# Mutating a nanobody against a carboxymuconolactone decarboxylase family protein

The starting design was a 124-residue nanobody modelled against a carboxymuconolactone decarboxylase family protein from Hyphomicrobiales.

Target sequence: MTPRIPQLDYAEAGEDVRAAHDEEMRLRGRMTNMKRTLLHSPPALRIYGEWFTLRDQLLPVLGNRAILLFAQAICRASRSRVGASFMQRALIQSGEDPDHLAPTEAETALIALGAALGTDPQSVPDPVWDRVAALYPDKTLVDLTAFAGLMVATNLFTDVVRTEFDPELEPFAVTFPDQAR

Starting nanobody: QVQLQESGGGLVQAGGSLKLSCTASGLILSISIQGWFRQIARKKREFVASIDLFFDRVNYLDSVKGRFIISRDDAKNTLYLQMNSLKPEDTAVYYCAAATKYDEVMTAGNVDYWGQGTQVTVSS

The two are predicted to dock like this:
Amino acid sequence: MTPRIPQLDYAEAGEDVRAAHDEEMRLRGRMTNMKRTLLHSPPALRIYGEWFTLRDQLLPVLGNRAILLFAQAICRASRSRVGASFMQRALIQSGEDPDHLAPTEAETALIALGAALGTDPQSVPDPVWDRVAALYPDKTLVDLTAFAGLMVATNLFTDVVRTEFDPELEPFAVTFPDQAR
Amino acid sequence: QVQLQESGGGLVQAGGSLKLSCTASGLILSISIQGWFRQIARKKREFVASIDLFFDRVNYLDSVKGRFIISRDDAKNTLYLQMNSLKPEDTAVYYCAAATKYDEVMTAGNVDYWGQGTQVTVSS
């Protein structure tokens, strides 16, 4: 499918867009097709980039693998090909086999919460929430929920604007049975 | 078996700029974090900058923050280090580095693959 919004290229951009591009490269070192689309609006690029800020808040509490498993559960439940493929790449490159994971009890609780959030946040079962809430203080629960919100927002953005699949994701592509290829 | 090849070193006057490149080949899907180290004569290799491939997280040695920028071109499988406002104390052999196990902190001890190194010389 053709993207609904064309990616923005640095060479053709105005001064404020080039500044936003340069700052993202300084902060995170890579441009993705989603970021090249967000560049049309520097504030949108910065706001969606707060996903990384929330990830950093969670990292000392959850650890890297738990964050990835939580995010992947959200992406798979949302049926986001782009989002799920980025998380698949991250899991594989961290040394995990996504098809043969042995989650801890904490990770199992987070996966269940992530799946519920990605499916329908108004229908999150109390036992699913309570299991996670028993493990973490209120600050972490806020960070988890806010991170999930940005993960869902990221998935919504890429799906609605039909972001082109990044070529470097092809070896890690996640597909859903009823999606057109 | 990952092979790393650096390029872009050379001689430059203080205040100048250089851009280093590092192309990776072989089992590149096993790499979780890449970075740059440097070795000033007779000293241990010191961390300069890293980029992880999970979360686009970059880290810098404090003395190079704001002057050096690490980045990747994923399509070319190439890591870059843009070095601006170079100082004589930046003179070193610069090494491309890759690790297969993710760690929040890249150290010489957790590096699995090293490049051959490229000399950067900054004259007064």

Residues are numbered sequentially along each chain, not by an antibody scheme. All structures and effects on binding were computed predictions, not measurements.

The binder's CDR2 loop dominated the interface. Its Phe54 lay against target Asn64, Ala90, Gln93 and Ser94, while Phe55 nestled among target residues including Trp51, Arg55 and Leu68. Binder Asp56 formed salt bridges with target Arg30 and Lys35, and binder Ile51 rested on target Gly29 and Arg30. This design was the first reference, and any mutant that improved on the reference replaced it.

## Tyrosine 102 to arginine, glutamate 104 to aspartate

With Arg102 and Asp104 in CDR3, the modelled complex seemed more tightly bound. Tyr102 had leaned on target Asn64, whereas arginine reached the target's Ser94 backbone and formed a salt bridge with its Glu96. Glu104 had only grazed target Leu59, but aspartate hydrogen-bonded to Asn64. These polar contacts may have outweighed the loss of binder Asp56's bridge to target Lys35. Both mutations were kept.

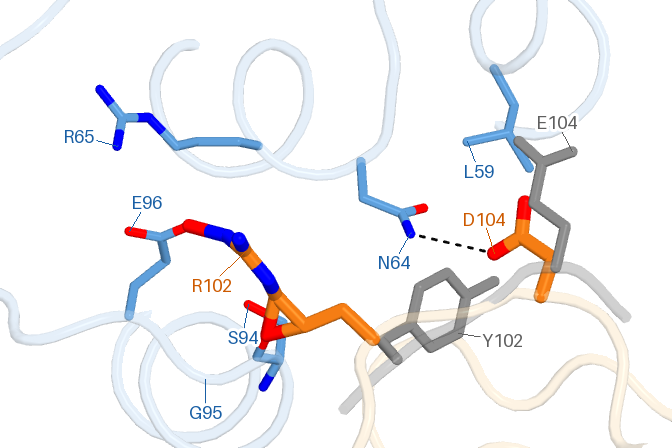
Tyrosine 102 to arginine and glutamate 104 to aspartate near target Asn64, Ser94 and Glu96, with old side chains gray, new ones orange and target residues blue. The close-ups each come from a single predicted structure, whose polar contacts are dashed; some don't hold up in repeat predictions, and the text doesn't count them.

## Isoleucine 31 to asparagine, isoleucine 51 to tyrosine, phenylalanine 55 to leucine

Asn31, Tyr51 and Leu55 together were expected to lower affinity sharply, and were dropped. Ile31 had only brushed the target, but Ile51 and Phe55 had both packed against it. The mutant could not be placed reliably, so no new contacts explained the loss.

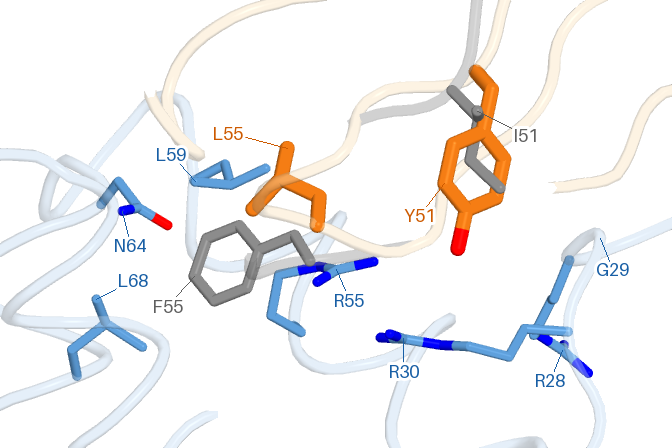
Phenylalanine 55 to leucine and isoleucine 51 to tyrosine near target Gly29, Arg55 and Leu68.

## Leucine 29 to serine, arginine 102 to tyrosine

The binder bearing Ser29 and Tyr102 was predicted to stick better than the reference. Position 29, in CDR1, left target Phe172 for Glu168 and a backbone hydrogen bond to Gln93. The restored tyrosine gave up the salt bridge but regained target Asn64 and bonded to Gln93, backbone to backbone. Binder Ser30 and Ile31 also gained backbone bonds, suggesting that CDR1 had settled more snugly. This mutant became the reference.

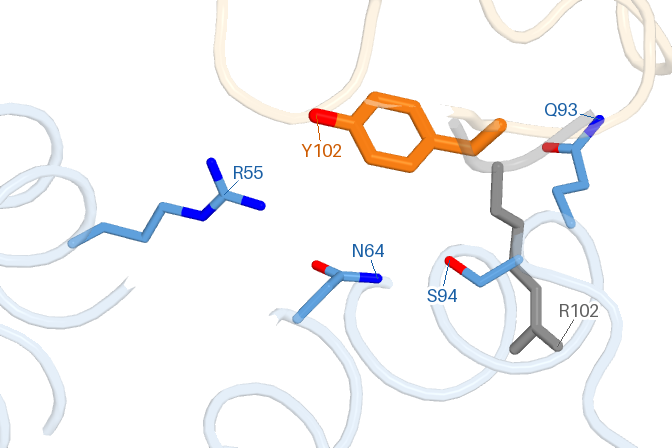
Arginine 102 to tyrosine near target Asn64 and Gln93, with the old binder laid onto the new pose.

## Isoleucine 31 to leucine, phenylalanine 54 to isoleucine

The pairing of Leu31 and Ile54 was computed to be affinity-reducing. Position 31 lost its backbone bond to target Arg89, while position 54 exchanged contact with Arg89 for Ser94. Bonds from binder Ser30 and Tyr102 to target Gln93 also vanished, so even conservative changes apparently unsettled the fit along this helix. Neither was kept.

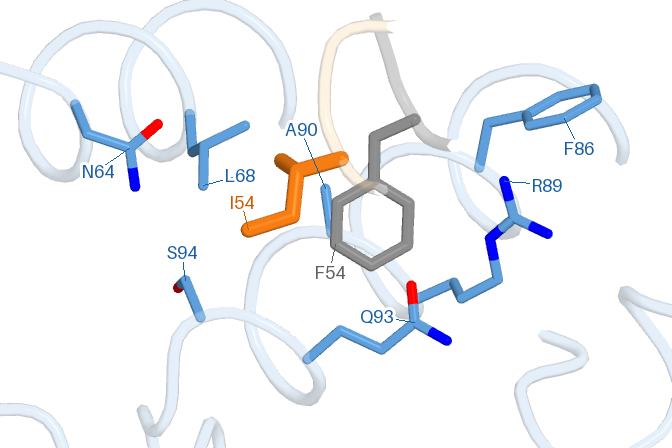
Phenylalanine 54 to isoleucine beside target Arg89, Ala90, Gln93 and Ser94.

## Serine 29 to phenylalanine, isoleucine 31 to leucine, phenylalanine 54 to leucine

According to the prediction, the mutant with Phe29, Leu31 and Leu54 bound far worse than the reference. Phe29 lay on target Phe172, and Leu54 touched target Ser94 instead of Arg89. Binder positions 29, 30, 31 and 102 all lost their backbone bonds. This plausibly explained the decline, though no single mutation could be blamed. The reference stood.

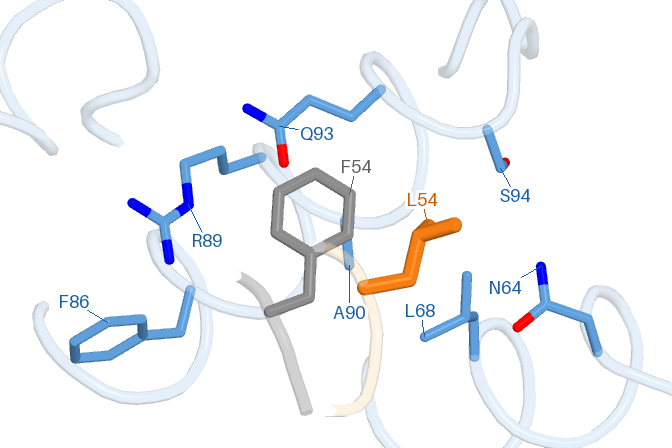
Phenylalanine 54 to leucine beside target Arg89, Ala90, Gln93 and Ser94.

## Isoleucine 51 to methionine, tyrosine 102 to arginine, aspartate 104 to asparagine

Met51, Arg102 and Asn104 amounted to a large predicted loss for binding and were discarded. Neutral asparagine could not preserve Asp104's salt bridge to target Arg55, but without a dependable pose this remained only a possible cause.

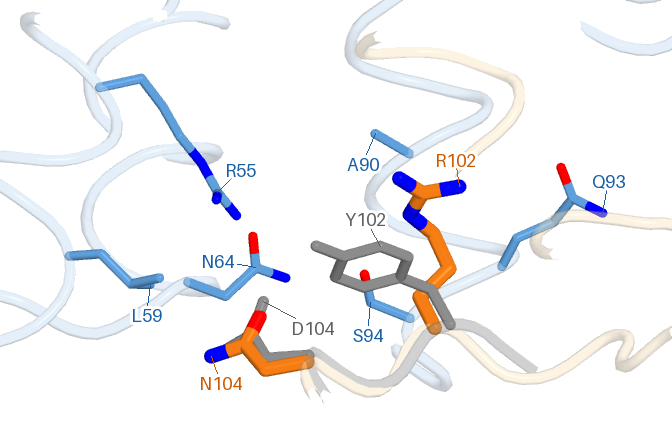
Tyrosine 102 to arginine and aspartate 104 to asparagine near target Arg55, Asn64 and Gln93, with the mutant laid onto the earlier pose.

## Leucine 53 to tryptophan, phenylalanine 55 to tryptophan

With Trp53 and Trp55, the modelled complex seemed more loosely bound. Position 53 moved its packing from target Arg30 to Phe86, Arg89, Glu168 and Leu169. Trp55 retained phenylalanine's partners and added hydrogen bonds. However, binder Ser30, Ile51 and Phe54 each lost contacts, suggesting that the larger rings fitted at their neighbours' expense. Both were set aside.

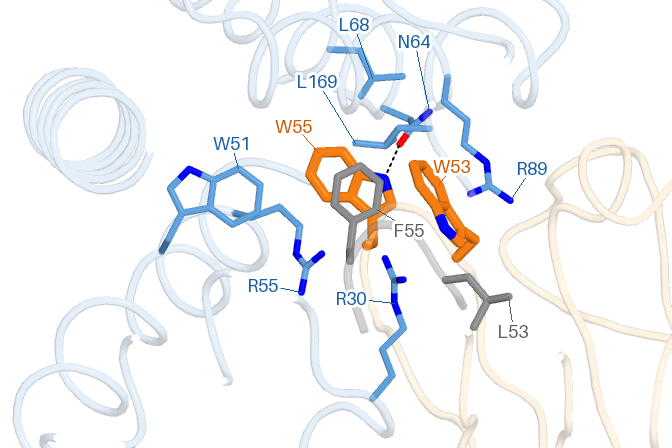
Leucine 53 and phenylalanine 55 to tryptophan among target Arg30, Trp51, Arg55 and Arg89.

## Phenylalanine 55 to tyrosine, tyrosine 102 to asparagine

Tyr55 and Asn102 in the binder were expected to lower affinity. Tyr55 hydrogen-bonded to target Asn64 but lost Trp51, and Asn102 held none of tyrosine's contacts with target Asn64 and Gln93. The new bond probably did not repay the lost packing, and the reference was retained.

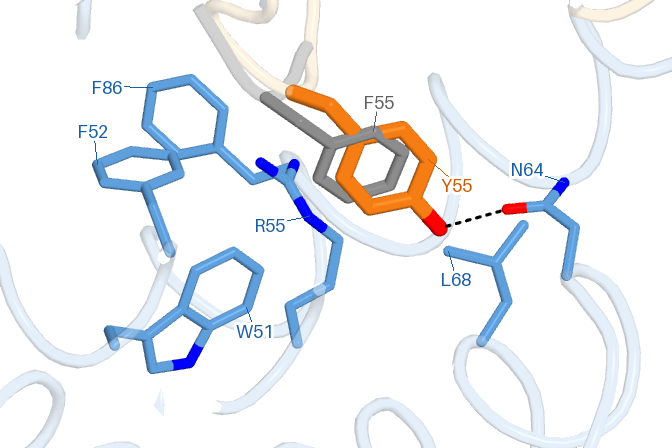
Phenylalanine 55 to tyrosine near target Trp51, Arg55 and Asn64.

## Phenylalanine 54 to methionine, methionine 106 to leucine, alanine 108 to glutamate

The binder carrying Met54, Leu106 and Glu108 was predicted to hold the target better than the reference. Met54 kept phenylalanine's contacts with target Arg89, Ala90 and Gln93, while positions 106 and 108 made no lasting contact before or after. Binder Leu53 gained a backbone bond to target Arg89, and Phe55 reached target Phe86. A slimmer residue 54 may have let CDR2 settle, although its effect was not isolated. All three were carried forward.

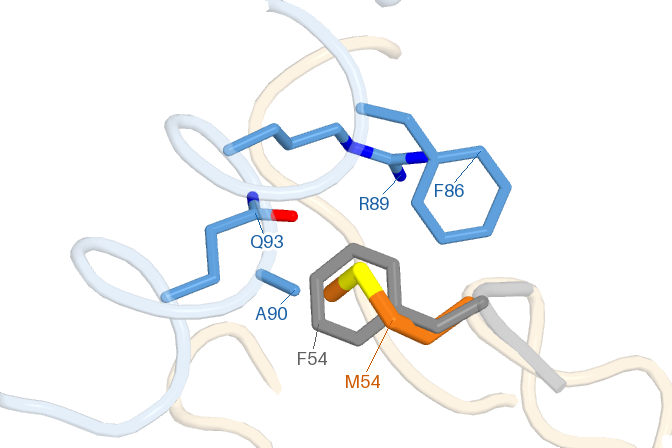
Phenylalanine 54 to methionine beside target Phe86, Arg89, Ala90 and Gln93.

## Isoleucine 51 to aspartate, aspartate 56 to glutamine

The prediction for Asp51 with Gln56 was strongly affinity-reducing. No reliable pose emerged. Chemically, the pair put a charge at a packing position and removed the one that had paired with target Arg30 and Lys35, and either change might have been costly. Neither was adopted.

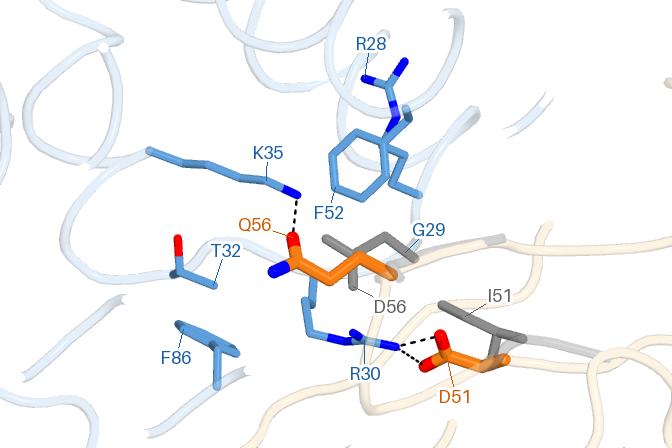
Isoleucine 51 to aspartate and aspartate 56 to glutamine near target Gly29, Arg30 and Lys35.

## Methionine 54 to glutamine, phenylalanine 55 to glutamine

As modelled, the mutant with Gln54 and Gln55 bound far worse than the reference. Both amides found hydrogen bonds, but position 54 lost its packing against target Arg89 and Gln93, and position 55 against target Trp51, Leu68 and Phe86. Polar bonds seemed a poor substitute for covering this largely hydrophobic patch. The mutant was dropped.

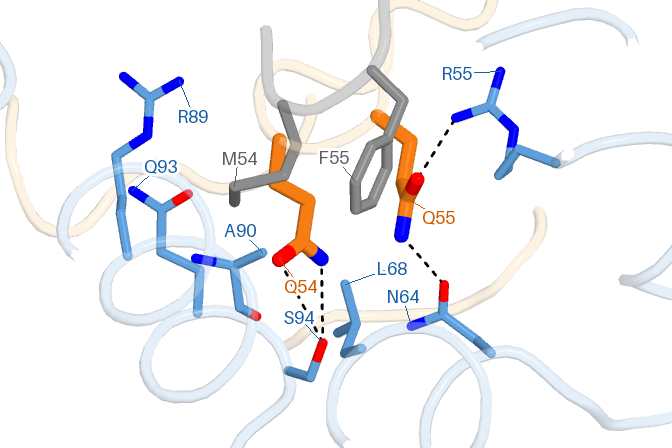
Methionine 54 and phenylalanine 55 to glutamine near target Arg55, Asn64, Ala90 and Ser94.

## Serine 29 to asparagine, aspartate 104 to asparagine

Asn29 and Asn104 represented a heavy computed loss for binding. Position 29 traded its backbone bond to target Gln93 for contact with Phe172. Position 104 lost its salt bridge to target Arg55 and merely skimmed Leu59. CDR1 and CDR3 thus each appeared to lose an anchor, and the reference stood.

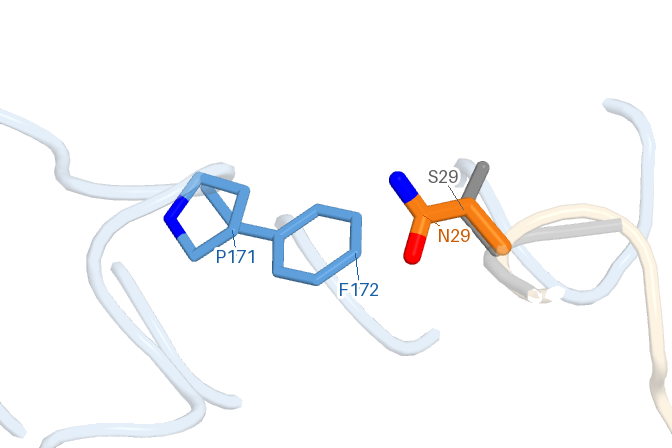
Serine 29 to asparagine near target Pro171 and Phe172, with the old binder laid onto the new pose.

## Serine 29 to asparagine, phenylalanine 55 to isoleucine

With Asn29 and Ile55, the predicted complex seemed much more loosely bound. Asn29 again lacked the bond to target Gln93, resting on Pro171 and Phe172. Ile55 held only target Arg55, perhaps being too short to reach Trp51, Leu68 and Phe86 as the ring had. Both were discarded.

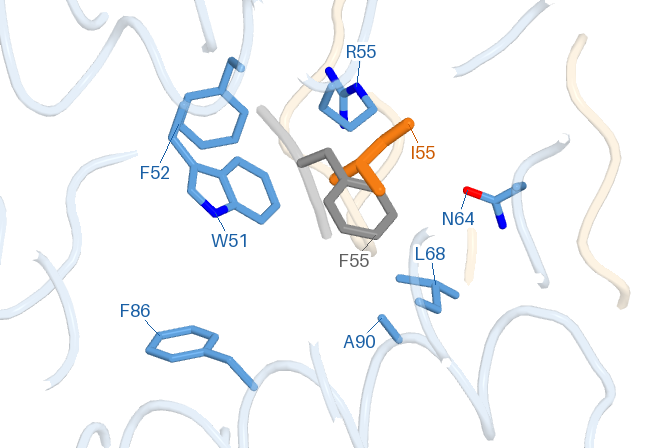
Phenylalanine 55 to isoleucine among target Trp51, Arg55, Leu68 and Phe86.

## Aspartate 56 to tyrosine, tyrosine 102 to tryptophan

Tyr56 and Trp102 were expected to lower affinity greatly and were not kept. Removing the charge facing target Arg30 and Lys35 was again a plausible cause, but the pose was too uncertain to confirm it.

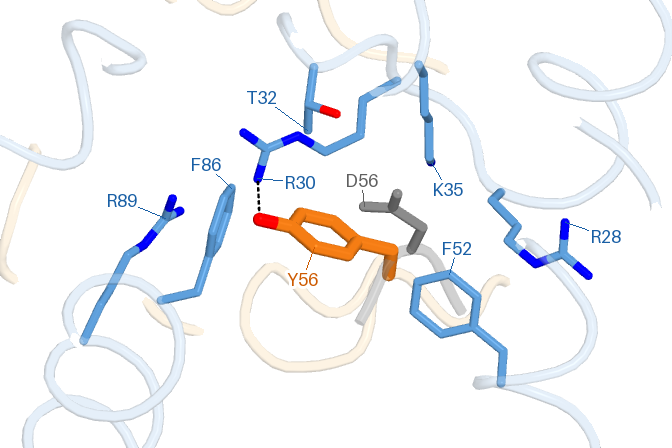
Aspartate 56 to tyrosine near target Arg28, Arg30, Lys35 and Phe52.

## Methionine 54 to leucine, aspartate 104 to glutamate

The binder bearing Leu54 and Glu104 was predicted to stick better than the reference, and both were kept. Each retained its predecessor's partners, so their own contacts did not explain the gain. Elsewhere, binder Ser29 gained target Pro171 and Phe55 gained target Ala90, while binder Lys101 lost target Ser94. Leu54 had earlier fared badly alongside Phe29 and Leu31, showing the risk of judging one mutation from a combination.

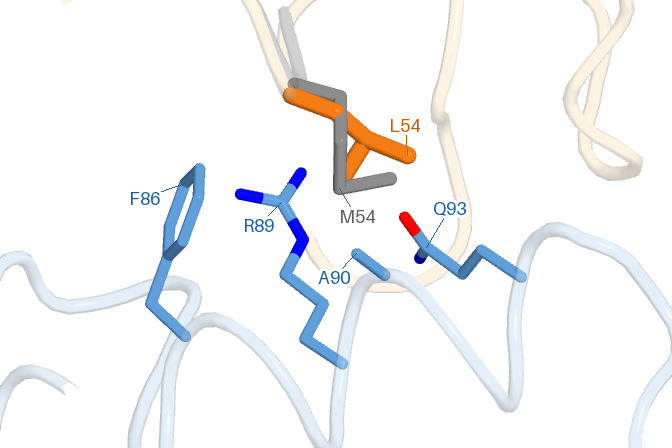
Methionine 54 to leucine beside target Phe86, Arg89, Ala90 and Gln93.

## The resulting design and the target's preferences

This last mutant was the best overall, with far better predicted binding than the start. Its net mutations were leucine 29 to serine, phenylalanine 54 to leucine, methionine 106 to leucine and alanine 108 to glutamate.

Final nanobody: QVQLQESGGGLVQAGGSLKLSCTASGLISSISIQGWFRQIARKKREFVASIDLLFDRVNYLDSVKGRFIISRDDAKNTLYLQMNSLKPEDTAVYYCAAATKYDEVLTEGNVDYWGQGTQVTVSS

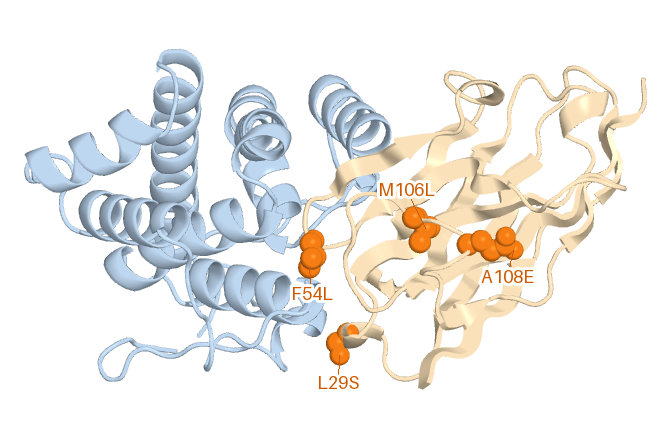
The final complex, with the target pale blue, the binder pale orange and side chains that differ from the start as orange spheres.

The predictions favored an interface carried by CDR2: isoleucine at 51 against target Gly29 and Arg30, leucine or methionine at 54 against the helix bearing target Ala90, phenylalanine at 55 in the hydrophobic patch, and aspartate at 56 facing target Arg30 and Lys35. Around this core, they favored a small serine at 29, isoleucine at 31 and tyrosine at 102, which supported backbone bonds to target Arg89 and Gln93, plus an acidic residue at 104 for target Arg55.

They disfavored mutants that neutralized those acids, enlarged residue 29, made the hydrophobic core polar or replaced Phe55. Because mutations always came in groups, these preferences were inferred from combinations.